# Recognition of Atu4866 by a minibinder

The target is protein Atu4866 from Acidovorax. Its binding site spans strands and loops, combining a nonpolar patch with acidic side chains and an arginine.

Target sequence: MFETGRWNVTDPTGKHVGVVEGDEYVRDGEHLLYRIDGNELYSAGPEGRLYGFIEGDLVIAPATSALLLRFVQE

Starting minibinder, 84 residues: MKEELLKLLDENEEFLAGLYKTLSRRKRFSKVIEEVGKKYPGVEGDPEKIKKVIEEAYDRLDEEDQERLYIAVKNFIEEAKANQ

Structure prediction before any mutation:
Amino acid sequence: MFETGRWNVTDPTGKHVGVVEGDEYVRDGEHLLYRIDGNELYSAGPEGRLYGFIEGDLVIAPATSALLLRFVQE
Amino acid sequence: MKEELLKLLDENEEFLAGLYKTLSRRKRFSKVIEEVGKKYPGVEGDPEKIKKVIEEAYDRLDEEDQERLYIAVKNFIEEAKANQ
């Protein structure tokens, strides 16, 4: 779903967090923040922990379903 | 590693409902969790059944995925405690 185009990533309040463009990573500049794997979002890096589940254009917390992030296509 | 997993589950029963839900949604574990869970009606609300399902799922996994399951459980519980 996010493999095409440029997607802005915001927190629940609409504050900019990062961008997805061209690969599976959410980045802030050169800084890798998260890695997309299907409907699962992991923290970036070799010890990537499950951060949340992707439902449509939303990322929700695994246990609580709290909104964590939102994808917004440019 | 199995003994450590079971100890974690026994010591952290208040988090097992959320853990079960999370494991059921992770594609690496969802198939085995669903297959074993069919044997335990009402598992989502029952810590003893959740422990049994996780134990049997662990036993069905190969060594690599057994380690990954243990780490996933440990990480979930750590995060759940940090957010109390």

The binder's second helix and the following loop cover target Leu50, Phe53 and Pro62 and form salt bridges with Asp37 and Glu55. Its fifth helix meets target Arg49 and Ala63. All structures and outcomes here come from computation, not from laboratory measurement. Each mutant is made from, and compared with, the best design so far.

## The acidic edge and the target's arginine

The first mutant carries K27Q, and the predicted verdict is destabilizing for binding. Binder Lys27, in the loop, forms a salt bridge with target Asp37 and a backbone hydrogen bond to Glu40. The mutant cannot be placed reliably on the target, perhaps because glutamine lacks the charge.

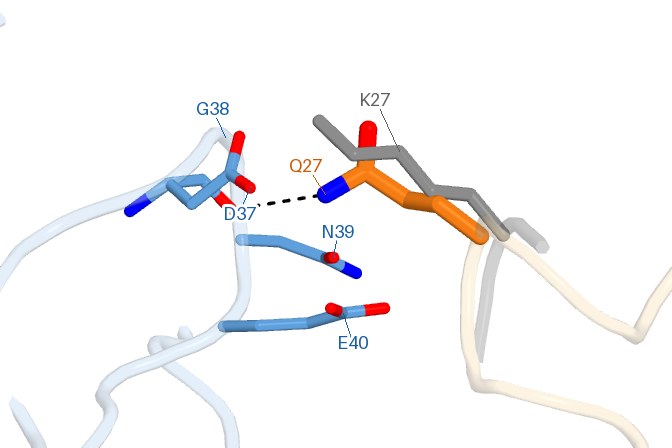
K27Q, with the old side chain in gray, the new one in orange, and target Asp37 through Glu40 in blue. The close-ups each come from a single predicted structure, whose polar contacts are dashed; the description keeps to bonds found in a majority of the models.

In this model, K27S appears to leave the binder far worse at binding the target. Again, no dependable arrangement of the complex emerges. Serine offers neither the charge nor the reach of lysine, and both plausibly matter for pairing with target Asp37.

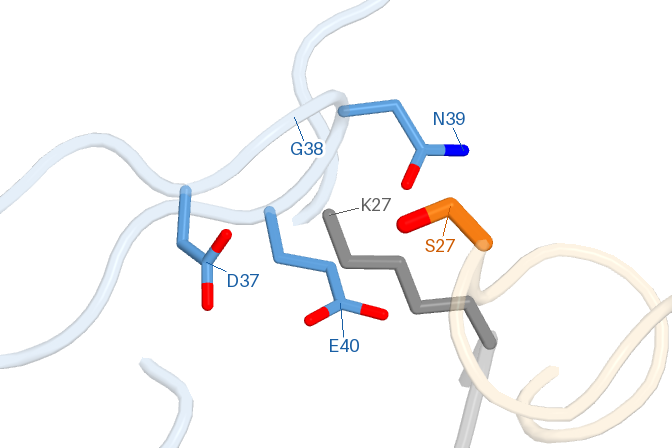
K27S beside target Asp37, Gly38, Asn39 and Glu40.

If we introduce N75Q and E79W together, we see much looser predicted binding. On helix 5, Asn75 touches and hydrogen-bonds to target Arg49, while Glu79 forms a salt bridge with it. The mutant's placement is uncertain. Trading an acid for a bulky ring may be costly, but this pair does not separate the replacements.

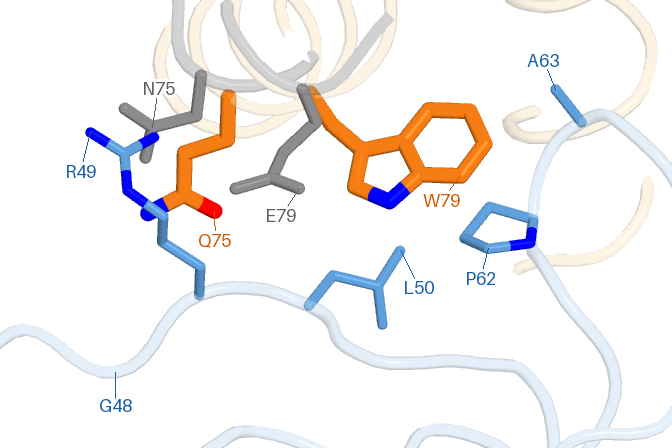
N75Q and E79W near target Arg49, Leu50, Pro62 and Ala63.

## Around target Leu50 and Phe53

In the modelled complex, the mutant with S24A and R26M binds more favorably than the best design so far, and both replacements are carried forward. Position 24, on helix 2, makes no lasting target contact as either residue. In the loop, Met26 gives up arginine's hydrogen bond to target Tyr42 but still lies against Leu50 and Phe53. An uncharged, flexible chain probably suits that nonpolar patch, although helix-favoring alanine may also contribute.

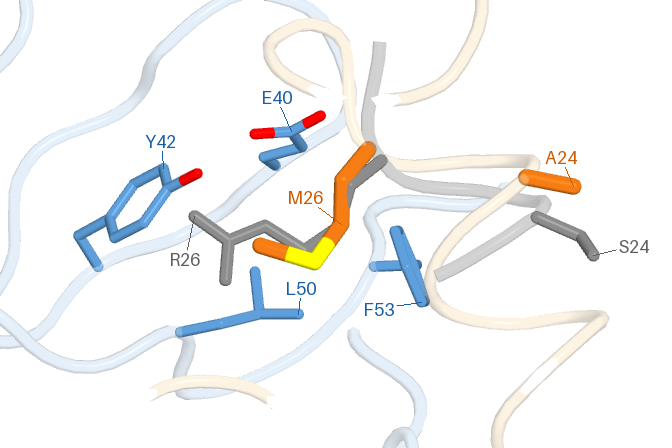
S24A and R26M with target Glu40, Tyr42, Leu50 and Phe53.

M26N is predicted to weaken binding greatly. Where Met26 rests on target Leu50 and Phe53, the asparagine mutant finds no well-defined fit. Its short, polar side chain is probably a poor cover for those residues.

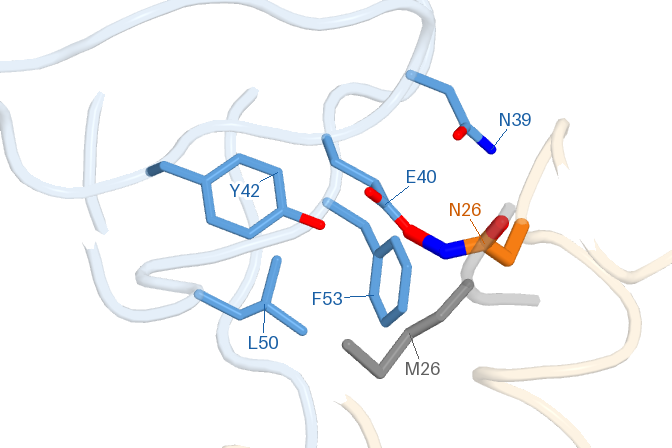
M26N near target Tyr42, Leu50 and Phe53.

With R25A introduced, the computed affinity holds about steady, and the replacement is not kept. Ala25, on helix 2, still touches target Phe53 but loses arginine's salt bridge with Glu55. New contacts may compensate: binder Lys27 leans on target Glu40, and binder Glu79 hydrogen-bonds to the target backbone at Ala63 and Thr64.

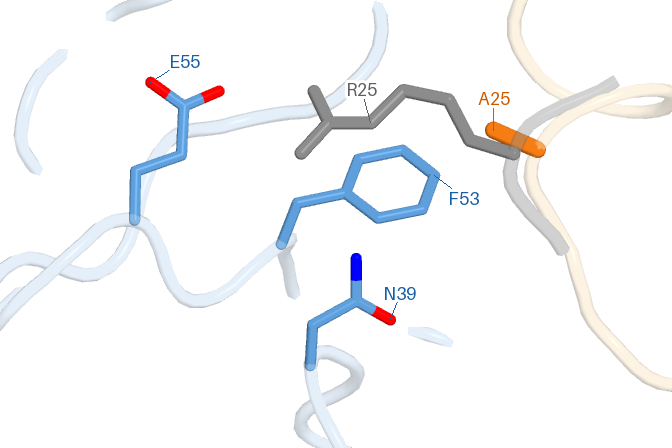
R25A with target Asn39, Phe53 and Glu55.

For R25H, the predicted verdict is strongly destabilizing. Histidine likewise keeps the contact with target Phe53 and loses the bridge to Glu55. Since alanine tolerates that loss, the contacts do not explain the difference.

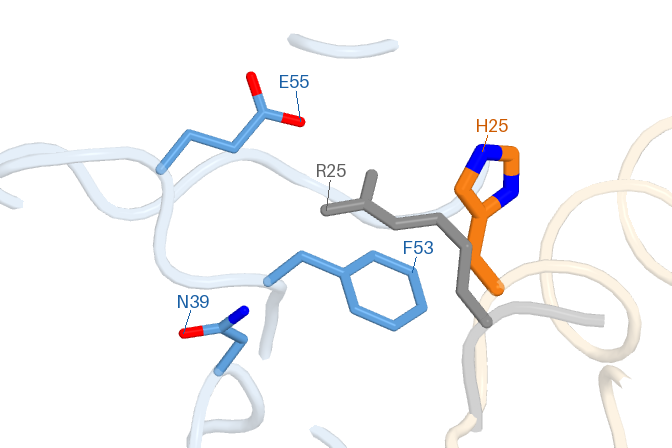
R25H with target Asn39, Phe53 and Glu55.

## Helix 5 and the binding loop

In this model, N75Q alone leaves the binder about as good at binding as before, and it is set aside. Gln75 stays against target Arg49 and adds a hydrogen bond to the Leu50 backbone, while binder Glu79 gains one to the backbone of target Ala63. This points to E79W as the harmful member of the earlier pair, though the background has since changed.

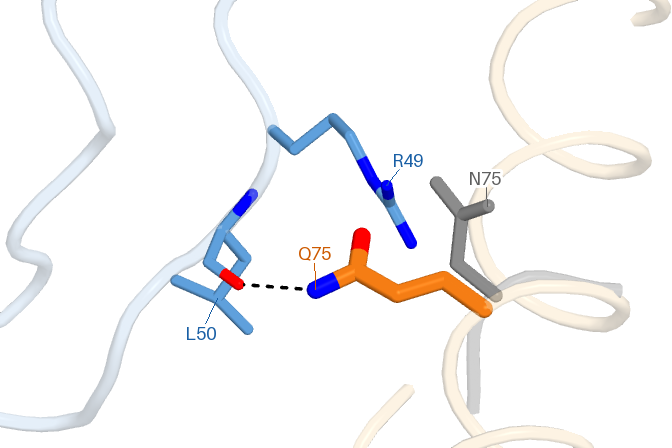
N75Q beside target Arg49 and Leu50.

If we introduce N83Q, predicted binding stays roughly level, so Asn83 remains. This residue at the end of helix 5 rests on target Thr64, whereas glutamine only grazes it. That contact seems to matter little.

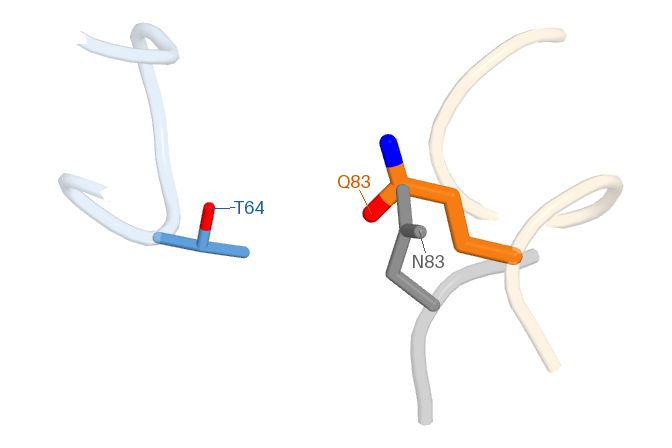
N83Q beside target Thr64.

In the computed complex, the mutant with M26G and K27R binds far less favorably than the best design so far. It has no trustworthy bound position. Glycine removes the side chain covering target Leu50 and Phe53 and may loosen the loop, while arginine keeps the charge facing Asp37 but alters its shape. Either replacement could be responsible.

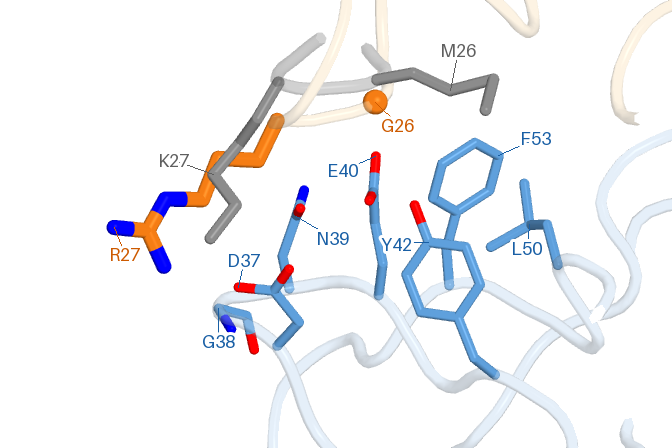
M26G and K27R with target Asp37, Glu40, Tyr42, Leu50 and Phe53.

F76H strengthens predicted binding and is carried forward. Phe76, on helix 5, sits against target Pro62 and Ala63, while the smaller, more polar histidine only brushes Ala63. Binder Asn75 meanwhile gains a hydrogen bond to the backbone of target Leu50, so the smaller ring may let the helix settle differently.

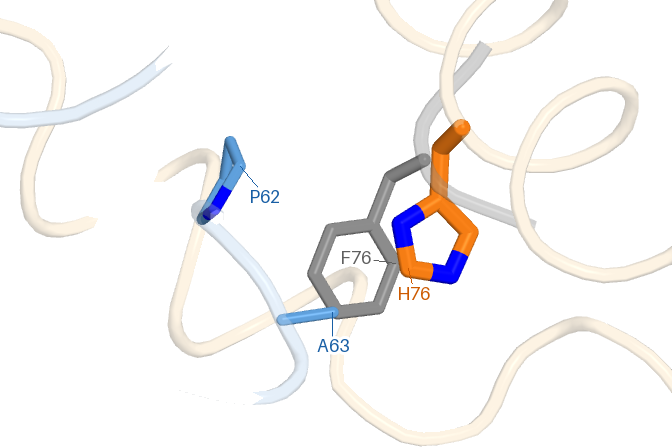
F76H near target Pro62 and Ala63.

With N75S introduced, the computed affinity rises, and this mutant becomes the best design so far. Serine stays in contact with target Arg49 but gives up asparagine's hydrogen bonds to that residue and the Leu50 backbone. Binder Arg68 gains a hydrogen bond to the backbone of target Gly48. A small residue at 75 may allow a better fit elsewhere along the helix.

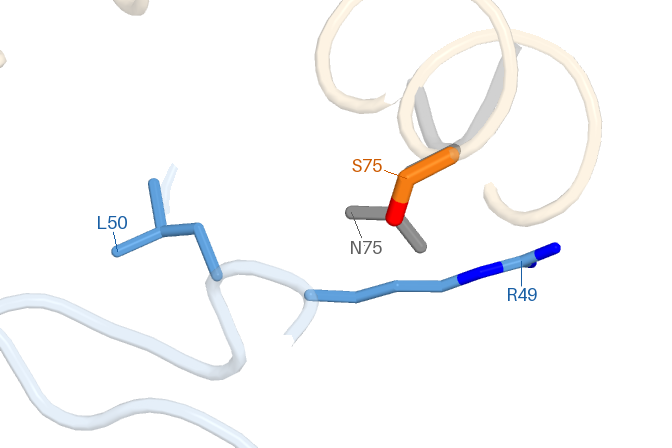
N75S beside target Arg49 and Leu50.

## The supporting scaffold and the contact helices

For E13P, the predicted verdict is roughly neutral, and the replacement is not retained. Neither residue at this binder loop position makes a persistent target contact, and the loop apparently accommodates proline's restricted backbone.

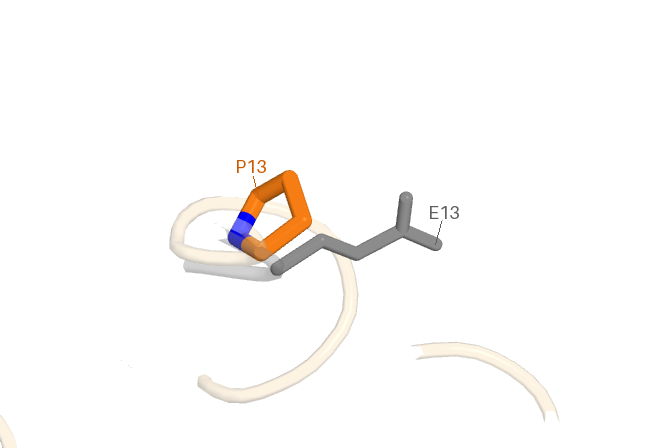
E13P, with no target residue near enough to be drawn.

In this model, E3K with S75E appears to leave the binder much worse at binding. Position 3, on helix 1, has no stable target contact before or after. Glu75 adds a salt bridge with target Arg49, and binder His76 and Glu79 gain contacts around target Ala63. However, binder Arg68 loses its hydrogen bonds to the target backbone at Glu47 and Gly48, and binder Thr22 leaves target Pro62. These losses may outweigh the gains, though neither replacement is isolated.

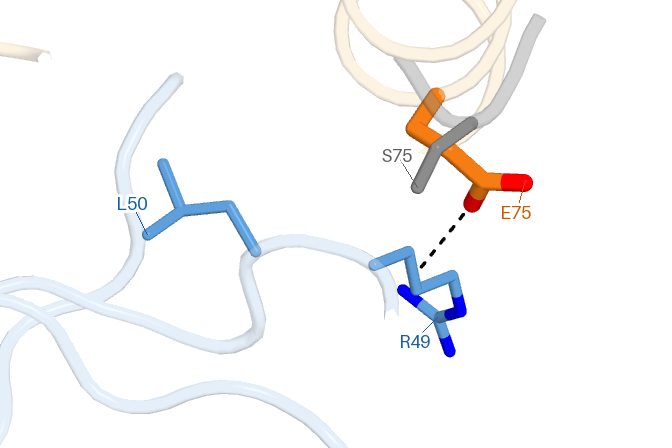
S75E beside target Arg49 and Leu50.

If we introduce L61K, we see far looser predicted binding. Neither residue at this loop position steadily touches the target, yet the binder shifts. Its Lys27 loses hold of target Asp37 and Glu40, which pair with binder Arg28 instead. Binder Arg25 gains a backbone hydrogen bond to target Asn39, and binder Thr22 parts from target Pro62. Leucine may support the fold that positions these contacts.

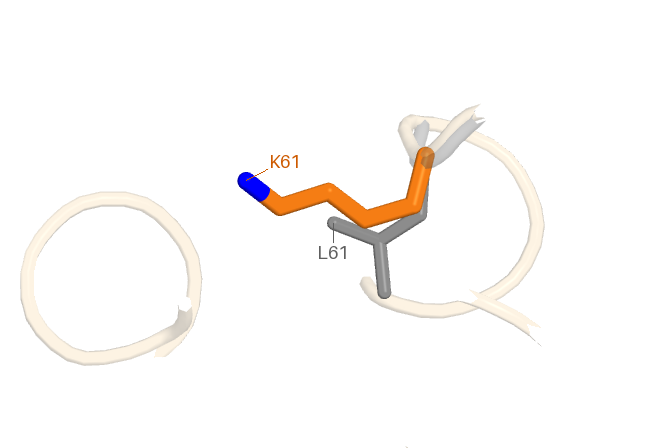
L61K, with the old binder laid onto the new pose and no target residue near enough to be drawn.

In the modelled complex, the A17P mutant binds about as favorably as the best design so far and is not adopted. This loop position has no regular target contact in either form, and changes elsewhere seem to cancel. Binder Arg68, Ile71 and His76 gain contacts with target Pro46, Arg49 and Ala63, respectively, while binder Thr22 leaves target Pro62 and binder Glu78 loses its salt bridge with target Arg49.

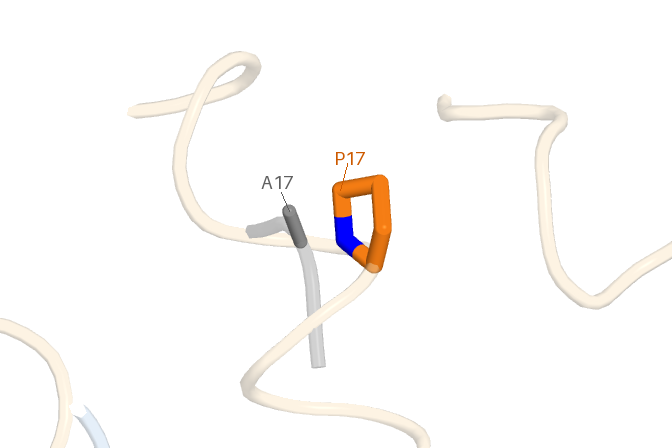
A17P, with the old binder laid onto the new pose and no target residue within drawing range.

T22V together with S75E weakens predicted binding. On helix 2, Val22 keeps threonine's contacts with target Phe53 and Pro62 and adds Ala63. Binder Glu75 again pairs with target Arg49, but binder Arg68 again loses its bonds to the target backbone, and binder Ile71 leaves target Glu47. The recurrence casts suspicion on S75E, although it is never tested alone.

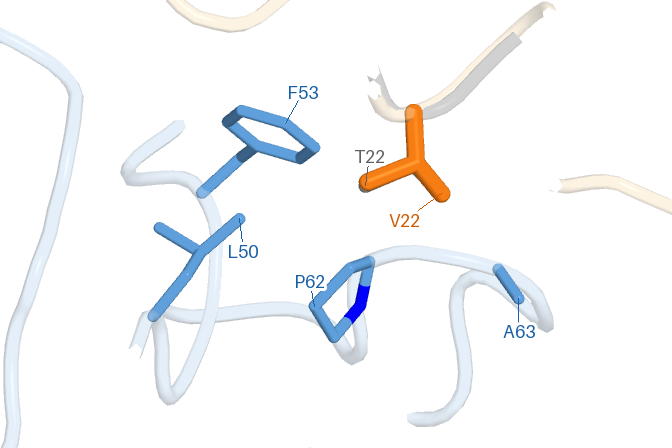
T22V with target Leu50, Phe53, Pro62 and Ala63.

## The interface as a whole

The best design overall carries S24A, R26M, N75S and F76H. It is predicted to bind far better than the starting design, and its interface is modelled with confidence.

Final sequence: MKEELLKLLDENEEFLAGLYKTLARMKRFSKVIEEVGKKYPGVEGDPEKIKKVIEEAYDRLDEEDQERLYIAVKSHIEEAKANQ

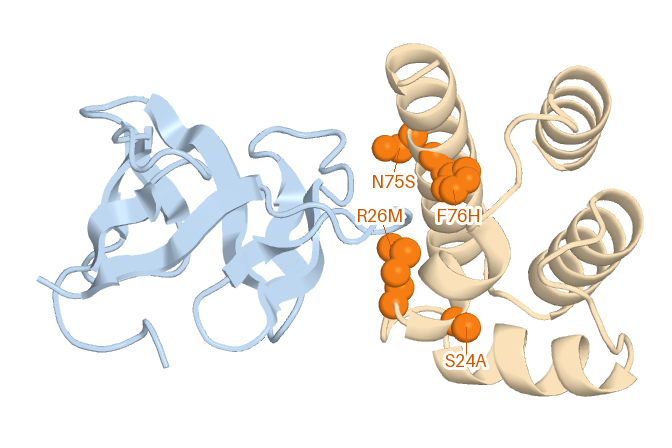
The final complex, with the target in pale blue, the binder in pale orange, and the side chains from S24A, R26M, N75S and F76H as orange spheres.

The predictions favor a binder that holds two regions of this target. In one, binder Lys27 supplies a long, positive side chain for target Asp37, and Met26 a flexible, nonpolar one for target Leu50 and Phe53. Binder Thr22 and Arg25 complete the cover of target Phe53, though alanine serves about as well at 25.

In the other, helix 5 follows the target loop from Glu47 to Arg49. Binder Arg68 donates hydrogen bonds to that loop's backbone, Ile71 provides nonpolar contact, and acidic Glu78 pairs with the target's arginine. Here the predictions prefer a small serine at 75, and histidine over phenylalanine at 76.

They disfavor neutral polar residues at binder position 27, asparagine at 26, histidine at 25 and lysine at 61, as well as the combinations containing Gly26, Glu75 or Trp79. An added salt bridge or hydrogen bond does not by itself improve predicted binding, so each replacement is best judged by what happens across both regions.